The binder covered a broad, largely helical surface of an S-adenosyl-L-methionine-dependent methyltransferase from Bacillaceae, where methionines and other nonpolar side chains lay among polar residues and loops. All structures and changes in binding described here were predicted by computer, and none was measured experimentally.

Target sequence: MKENQISFTAMMTAYIRGIHSKYTNPKIFNDCLGYDLIPEEQKNRIEQTMPKEALMHSTASITRSRYTEDCLMKAIENGVEQYVILGAGLDTFAYRYPDLLKSLHVFELDHPATQNFKRQRVDELGWNHPDNLHYISIDFTRDNLHYISIDFTREDIVTKFNSSLNYSVLSKSFFSWQGVTMYLSKEEVYKTLTNLSKVTPAGSMIVFDYFSVDEFNEETTSTNLQKKENMMNKIGEPMKTGFDPASMKEEMAELGLNLLENLSPVDIKKRYMTGLNENLQAHKNVYFALAEVE

Starting sequence of the 83-residue minibinder: MNVDLDELSEDKLKEFLKIFAEFMQFFGAIDPKFKDKLVELINSSDKEELKEIFDFQYDIFKDNSDIDVDAFVEKMFKVLKAQ

Co-folded model of the target and the binder:
Amino acid sequence: MKENQISFTAMMTAYIRGIHSKYTNPKIFNDCLGYDLIPEEQKNRIEQTMPKEALMHSTASITRSRYTEDCLMKAIENGVEQYVILGAGLDTFAYRYPDLLKSLHVFELDHPATQNFKRQRVDELGWNHPDNLHYISIDFTRDNLHYISIDFTREDIVTKFNSSLNYSVLSKSFFSWQGVTMYLSKEEVYKTLTNLSKVTPAGSMIVFDYFSVDEFNEETTSTNLQKKENMMNKIGEPMKTGFDPASMKEEMAELGLNLLENLSPVDIKKRYMTGLNENLQAHKNVYFALAEVE
Amino acid sequence: MNVDLDELSEDKLKEFLKIFAEFMQFFGAIDPKFKDKLVELINSSDKEELKEIFDFQYDIFKDNSDIDVDAFVEKMFKVLKAQ
């Protein structure tokens, strides 16, 4: 996989948040700093490939960011001292909330290539580096061919956290794991959640998103569905990993996690899009989960 | 939708469908393993099969994304045709 393709995914996400922040009123989420991290040449490439109007309806990354930061602010009120961003990309929380970083420690986990790009852009823009912003690199050279699948299961994440001088396994933490689980097997997701619970005390929280399995309803048989099934047989692989929302609470409990929220697309739209542009839609298949370590 | 796939050569149609698959993965419609198999199928297909693959990719992306897929496909087609 080319270096530009790794950066392109992070840039697309920041671009979508940026155009939402610039052009949508009232806003779901406000972040123009991530837009500034994108070099002008790359902004032009995105705009040559994607019409801005097509991207203005995309809400998944925007609502993920809003939900995460809403949950984080509540967790800080309840004693969280460490914010850990798994697959941080071009996230700008640490630069939007410098006063919070006087007491809150923020740990960004990502591939070193993405982290180096972001840090160079921050330097070029003249942004100040917050004292309590920390980077933890996940080094996986072959995983660059599958950019989104940072393999937290192959990298001993427990060892990484235990050896980090700035991270405390005794401090209440808030983990965000956004836009990643749909690229992993269920076993890999469960192993990652279990491993995170080993590096943090009870009362810590994990926010993540996942795809539901109800996307292919066998009861909905049509000519369109028949054509999909024929092509699926030719390919011989499932489209993506999905989870059953109805069993999520029980499955989390088996991992030692208490599921506090399990938001459907309808719940997401109700919470974040009520009174906004009627054409905004939540992604049909994306659920948000908030779990507490027991 | 206002695209005529016969306006692209077989090689350009393959390029178009592979770029399309990359964006399907980015927006969460398909996972990396599925995308890799789809690309293998694209590379081994003739032009009539490629048109069937396009219909499949379009229907999947339309049902599994939160973007305006018609605007995306039309923009991508225009860009590739101009090359």
């Amino acid at each position: 996989m080319k270096e530009n393709q790794i950066s392109f995914t992070a840039m697309m996400t920041a671009y979508i948040r940026g155009i939402h922040s610039k052009y949508t009123n009232p806003k779901i989420f406000n972040d123009c700093l991530g837009y500034d991290l994108i070099p002008e040449e790359q902004k032009n490439r995105i705009e040559q490939t994607m019409p801005k109007e097509a991207l203005m309806h995309s809400t998944a990354s925007i609502t993920r960011s809003r939900y995460t930061e809403d949950c984080l602010m509540k967790a800080i009120e309840n004693g969280v001292e460490q914010y850990v961003i798994l697959g941080a990309g071009l996230d700008t929380f640490a630069y939007r909330y410098p006063d919070l970083l006087k007491s809150l420690h923020v740990f960004e986990l990502d591939h070193p290539a993405t982290q180096n790009f972001k840090r160079q852009r921050v330097d070029e823009l003249g942004w100040n580096h917050p004292d309590n912003l920390h980077y933890i690199s996940i080094d996986f050279t072959r995983d660059n061919l599958h950019y989104i699948s940072i393999d937290f299961t192959r990298e001993d994440i427990v060892t990484k956290f235990n050896s980090s001088l700035n991270y405390s396994v005794l401090s209440k933490s808030f983990f965000s794991w956004q836009g990643v689980t749909m690229y992993l097997s269920k076993e890999e997701v469960y192993k990652t959640l279990t491993n995170l619970s080993k590096v943090t005390p009870a009362g810590s929280m994990i926010v993540f998103d996942y795809f539901s399995v109800d996307e292919f309803n066998e009861e909905t048989t049509s000519t369109n569905l028949q054509k999909k099934e024929n092509m699926m047989n030719k390919i011989g692989e499932p489209m993506k990993t999905g989870f059953d929302p109805a069993s999520m609470k029980e499955e989390m409990a088996e991992l030692g996690l208490n599921l506090l929220e399990n938001l459907s697309p309808v719940d997401i739209k109700k919470r974040y899009m009520t009174g906004l542009n009627e054409n905004l839609q939540a992604h049909k298949n994306v659920y948000f989960a908030l779990a507490e370590v027991e | 939708m206002n695209v005529d796939l016969d306006e692209l050569s077989e090689d350009k149609l393959k390029e178009f469908l592979k770029i399309f698959a990359e964006f399907m993965q980015f927006f969460g419609a398909i996972d990396p393993k599925f995308k890799d198999k789809l690309v293998e199928l694209i590379n081994s297909s003739d032009k009539e099969e490629l048109k069937e693959i396009f219909d499949f990719q379009y229907d999947i992306f339309k049902d599994n994304s939160d973007i305006d897929v018609d605007a995306f496909v039309e923009k991508m087609f225009k860009v590739l045709k101009a090359q």

The first mutant combined Phe23→Asp, Ile67→Val and Val79→Ile. Phe23, in the binder's first helix, had rested on target Phe8 and Met50, while loop residue Ile67 grazed the target around Ala54 and Val79, in the fourth helix, grazed target Gln48. Predicted binding was weaker than for the starting design. Asp23 hardly reached Met50, Val67 lay against Ala54, Ile79 had no steady partner, and binder Asp31 lost its backbone hydrogen bond with target Met239. A charge in a nonpolar patch was a plausible cause, although it was not tested alone.

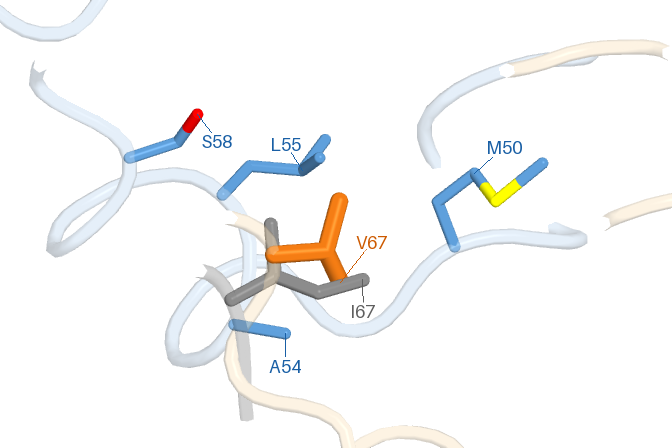
Ile67→Val near target Met50, Ala54, Leu55 and Ser58, with the old side chain gray, the new one orange and target residues blue. The close-ups each come from a single predicted structure, whose polar contacts are dashed; the description keeps to bonds found in a majority of the models.

Asp59→Met altered a third-helix residue that had only brushed target Asn224. Computed binding stayed about level, and the starting design was retained. The methionine reached target Asn224 and Lys228, but contact with these polar residues apparently added little.

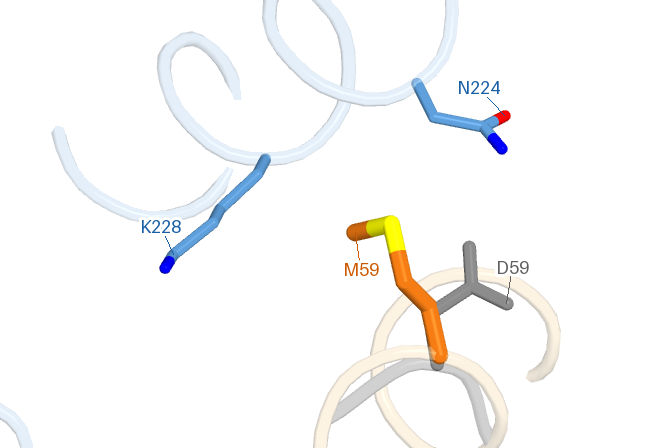
Asp59→Met beside target Asn224 and Lys228.

Lys75→Glu reversed the charge of a fourth-helix residue lying against target Pro51. The replacement was predicted to be harmless, with no gain, and was not kept. Glutamate still touched Pro51, suggesting that this contact did not depend on the sign of the charge.

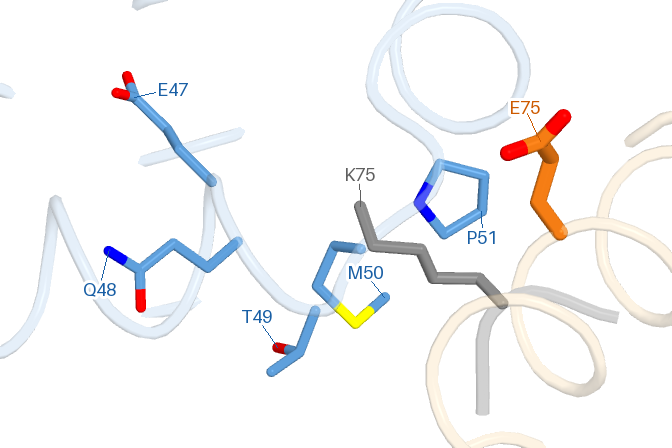
Lys75→Glu with the target stretch from Glu47 to Pro51.

Lys37→Trp was paired with Val79→Leu. Lys37, in the second helix, had lain across target Ile235 and Glu237, and Val79 had just reached target Gln48. Computed binding went down relative to the starting design. Trp37 spread over target Met231, Met232, Ile235 and Pro238, and Leu79 met target Thr49, but binder Asp31 lost its hold on target Met239 and Lys240. The bulky indole may have displaced the nearby binder loop, though a contribution from Leu79 could not be excluded.

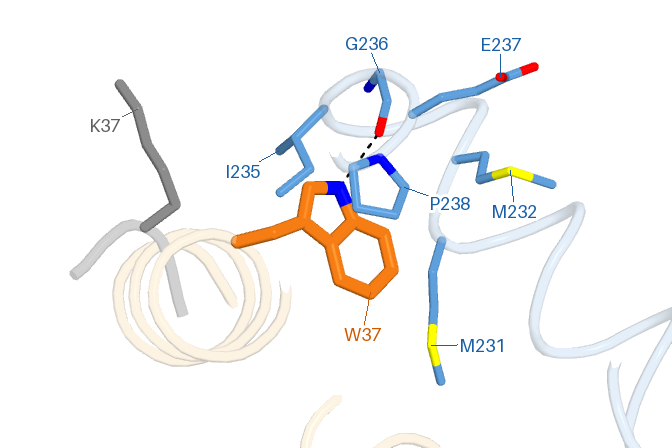
Lys37→Trp among target Met231, Met232 and Ile235 through Pro238.

Lys37→Arg changed the same neighbor of target Ile235 and Glu237 on its own. Predicted binding was essentially unchanged, so lysine stayed. Arginine formed a salt bridge with Glu237 and a hydrogen bond to the Ile235 backbone. Such bonds compete with water, which may explain the lack of benefit.

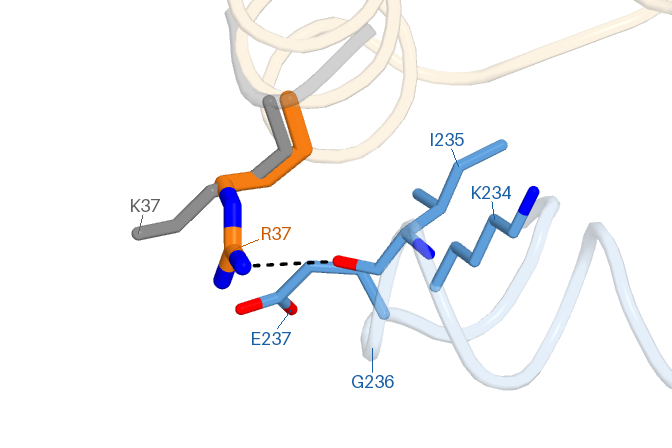
Lys37→Arg beside target Lys234 through Glu237.

Ala29→Leu and Asp31→Asn both fell in the loop after the first helix. Ala29 had skimmed target Met239 and Lys240, while Asp31 bonded to the Met239 backbone and leaned on Lys240. This mutant matched the starting design in computed binding and was set aside. Leu29 remained peripheral, and Asn31 kept the backbone bond while adding contact with target Tyr183. The negative charge at binder position 31 thus appeared dispensable.

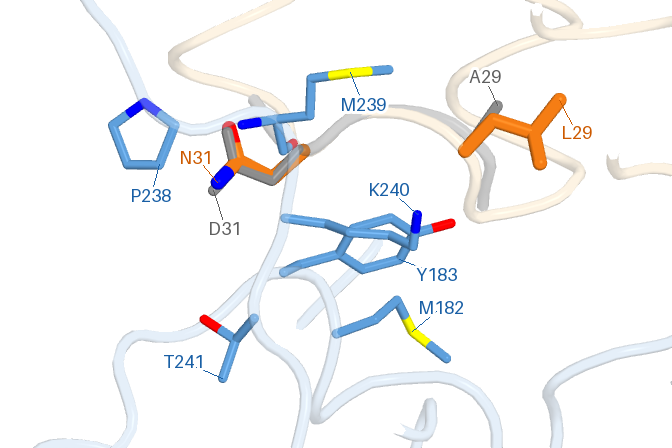
Asp31→Asn and Ala29→Leu near target Tyr183, Met239 and Lys240.

Phe26→Trp enlarged a first-helix residue that had sat on target Thr9 and Met12, with its backbone bonded to target Tyr183. Computed binding hardly moved, and phenylalanine was retained. Tryptophan covered the same threonine and methionine but lacked the hydrogen bond, so the site seemed to accept a larger ring without rewarding it.

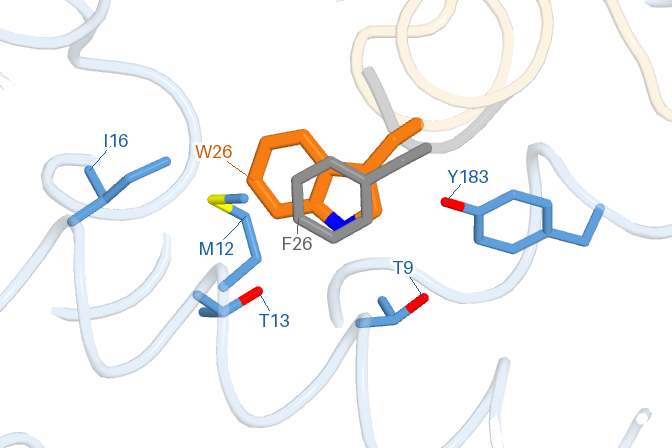
Phe26→Trp with target Thr9, Met12, Ile16 and Tyr183.

Asp31→Thr and Lys75→His changed the loop residue facing target Met239 and Lys240 and the helical residue facing target Pro51. The pair was predicted to be helpful, and this mutant became the best design so far. Thr31 preserved the loop's contacts, while His75 lay against target Thr49 and Pro51 and hydrogen-bonded to the backbone of target Gln48. The new contacts pointed toward histidine, whose ring can both pack and donate a hydrogen bond, but neither replacement was isolated.

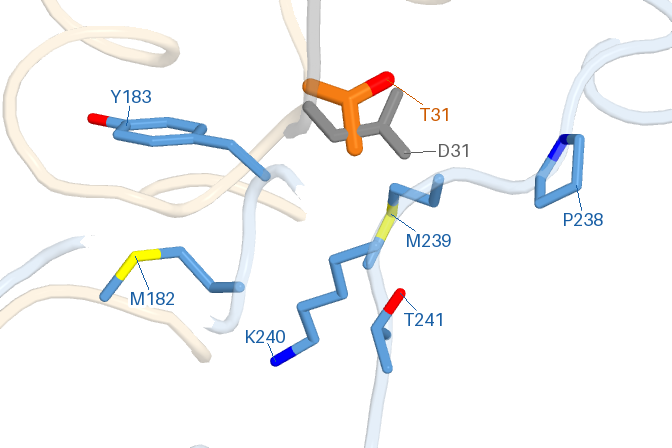
Asp31→Thr near target Tyr183, Met239 and Lys240.

On that background, His75→Phe exchanged the ring that had engaged target Gln48, Thr49 and Pro51. Predicted binding was similar, and histidine stayed. Phenylalanine touched the same residues without the hydrogen bond, implying that the bond was not essential when a ring covered this spot.

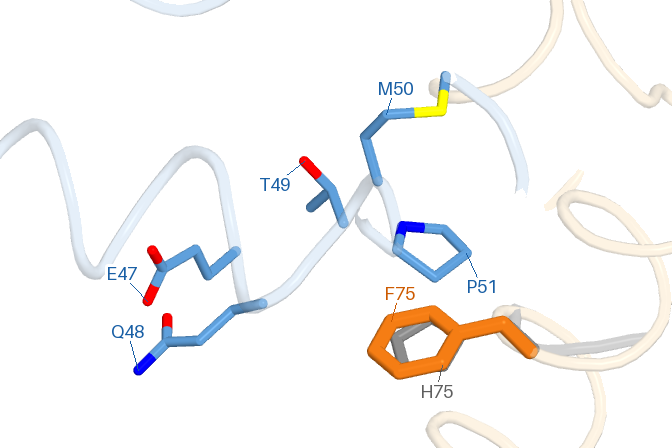
His75→Phe along target Glu47 through Pro51.

Phe23→Leu removed a ring that by then contacted target Phe8, Met12, Thr49 and Met50. It made no appreciable difference to computed binding and was not adopted. Leucine held only Met50, so the contacts did not readily explain this tolerance, although the side chain remained nonpolar.

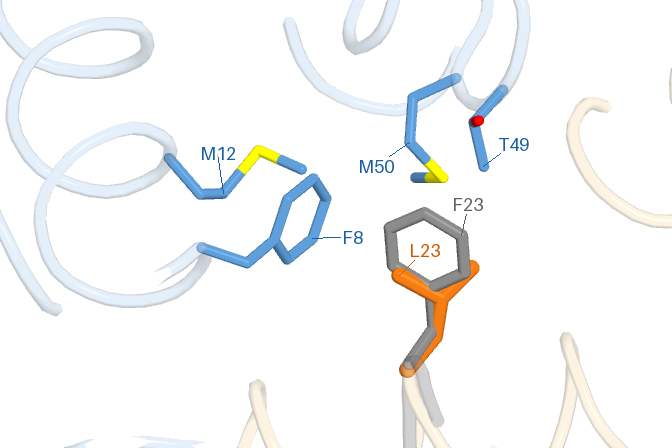
Phe23→Leu among target Phe8, Met12, Thr49 and Met50.

The next mutant carried Phe23→His, Leu41→Val and Ser65→Gly. Phe23 had occupied the same patch, second-helix Leu41 had grazed target Met231 and Ile235, and loop residue Ser65 had grazed target His283. Together they were predicted to be harmless, leaving the best design so far in place. His23 touched target Phe8 and Met50 and hydrogen-bonded to target Thr49, Val41 met target Lys234, and Gly65 stayed marginal. Binder Phe26 lost its bond to target Tyr183, so gains and losses may have balanced.

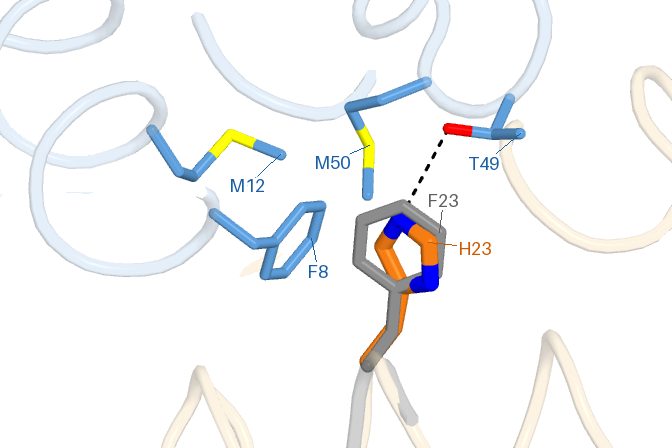
Phe23→His with target Phe8, Met12, Thr49 and Met50.

Asp36→Glu and Leu38→Phe, in the second helix, came with Val79→Lys. Asp36 had lacked a steady partner, while Leu38 and Val79 had lightly touched target Ile235 and Gln48, respectively. This mutant was predicted to bind more tightly than the best design so far, and all three replacements were carried forward. Phe38 settled on target Met231 and Ile235, Lys79 lay along Gln48, and Glu36 remained free of the target. The larger ring plausibly suited the nonpolar surface and the long lysine the polar glutamine, but their shares could not be separated.

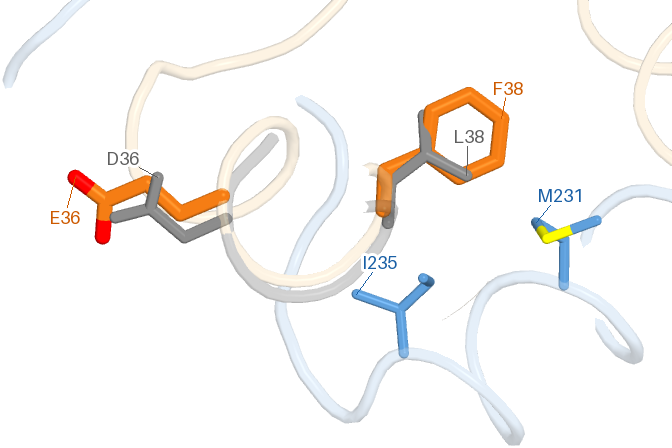
Leu38→Phe and Asp36→Glu, shown with target Met231 and Ile235.

Phe23→Tyr added a hydroxyl to the ring seated among target Phe8, Met12, Thr49 and Met50. Computed binding went up, making this the best design so far. Tyrosine kept those contacts and added a hydrogen bond to Thr49. It probably helped by joining the full packing of phenylalanine to a bond that histidine had made only with reduced coverage.

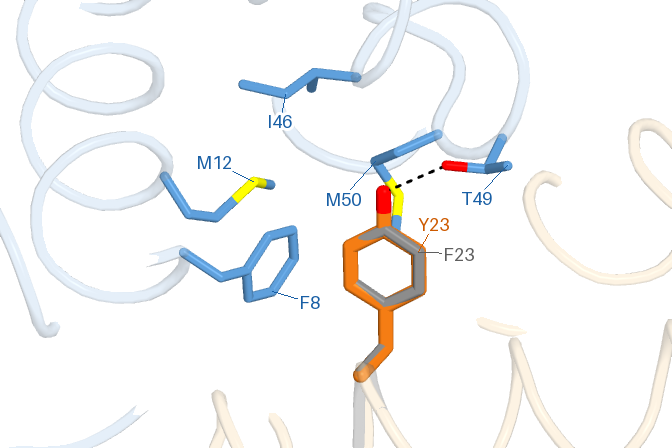
Phe23→Tyr among target Phe8, Met12, Ile46, Thr49 and Met50.

Ile19→Thr, Thr31→Ala and Phe34→Tyr were introduced together. First-helix Ile19 had touched target Thr49, Thr31 had held target Met239 and Lys240, and second-helix Phe34 had nestled among target Met232, Ile235, Glu237 and Met239. The combination was predicted to be harmful and was dropped. Thr19 still met Thr49, but Ala31 lost the backbone bond. Tyr34 bonded to the Glu237 backbone and reached target Pro238 while leaving both methionines. A loosened grip around Met239 was a likely reason, though no single replacement could be blamed.

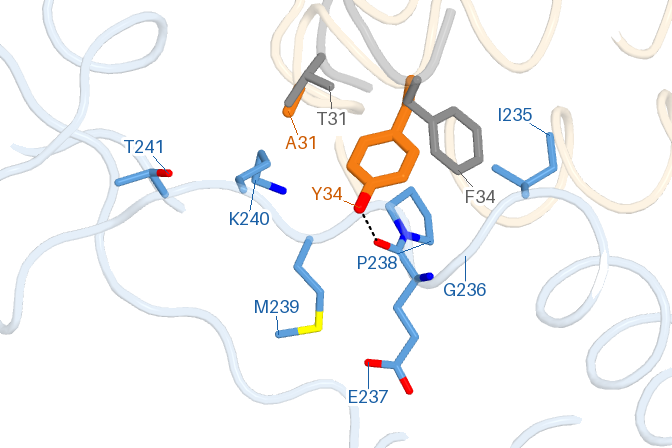
Phe34→Tyr and Thr31→Ala along target Ile235 through Thr241.

Another mutant joined Phe26→Leu, Lys37→Tyr and Asn64→Tyr. Phe26 had covered target Phe8, Thr9, Met12 and Ile16, Lys37 had touched target Ile235, and loop residue Asn64 had hydrogen-bonded to target Lys240 and His283. Predicted binding was weaker than for the best design so far. Leu26 no longer reached Ile16, Tyr37 lay on target Ile235 and Glu237, and Tyr64 traded the Lys240 bond for one to target Asp214. Lost packing, the altered bond or added aromatic bulk could each have contributed.

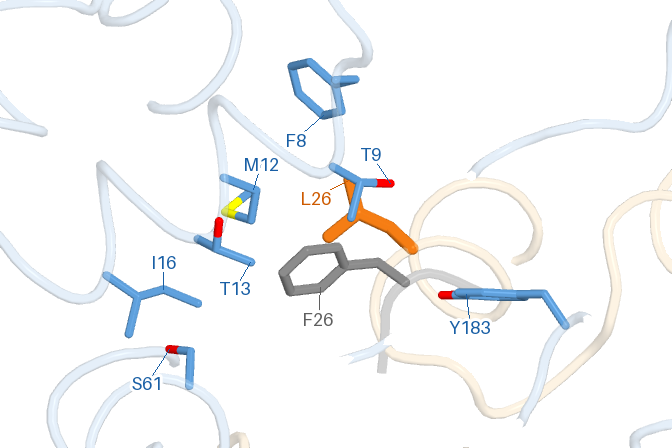
Phe26→Leu near target Phe8, Thr9, Met12 and Ile16.

The best design overall carried Phe23→Tyr, Asp31→Thr, Asp36→Glu, Leu38→Phe, Lys75→His and Val79→Lys. Its predicted binding was far stronger than that of the starting design, and its interface was modelled with confidence.

Final sequence: MNVDLDELSEDKLKEFLKIFAEYMQFFGAITPKFKEKFVELINSSDKEELKEIFDFQYDIFKDNSDIDVDAFVEHMFKKLKAQ

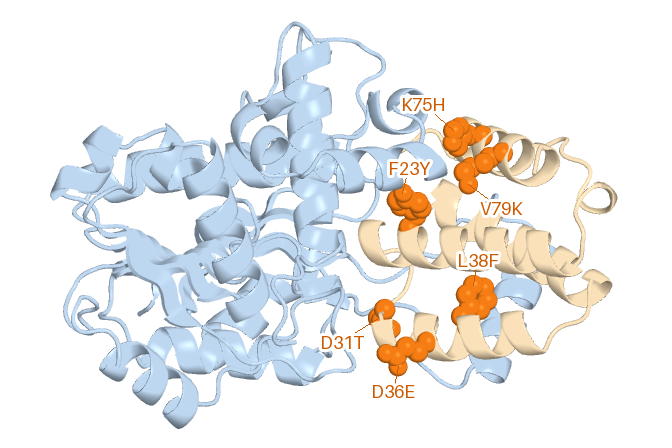
The final complex, with the target pale blue, the binder pale orange and side chains that differ from the start as orange spheres.

Overall, the predictions favored aromatic binder side chains on the target's methionine-rich patches. At the patch around target Phe8, Met12 and Met50, the clearest preference was for tyrosine at binder position 23, which packed well and bonded to target Thr49, with phenylalanine or tryptophan at position 26. At the patch around target Met231 and Ile235, the favored design placed Phe34 and Phe38. Its fourth helix offered a ring at position 75 and lysine at 79 to the target stretch from Gln48 to Pro51, although these, like Phe38, were gained only in combinations. Binder loops supplied polar anchors: Asn64 to target Lys240, Asp66 to target Ser58, and the backbone of position 31 to target Met239, a bond that aspartate, asparagine and threonine all supported.

Loss of that backbone bond recurred in mutants with weaker predicted binding. The predictions also cautioned, from combined replacements only, against a negative charge at binder position 23, bulky aromatics at 37, larger aliphatic residues at 79, and alanine at 31 together with tyrosine at 34. Extra contacts alone, as made by binder Met59 or Arg37, were not enough to raise computed binding.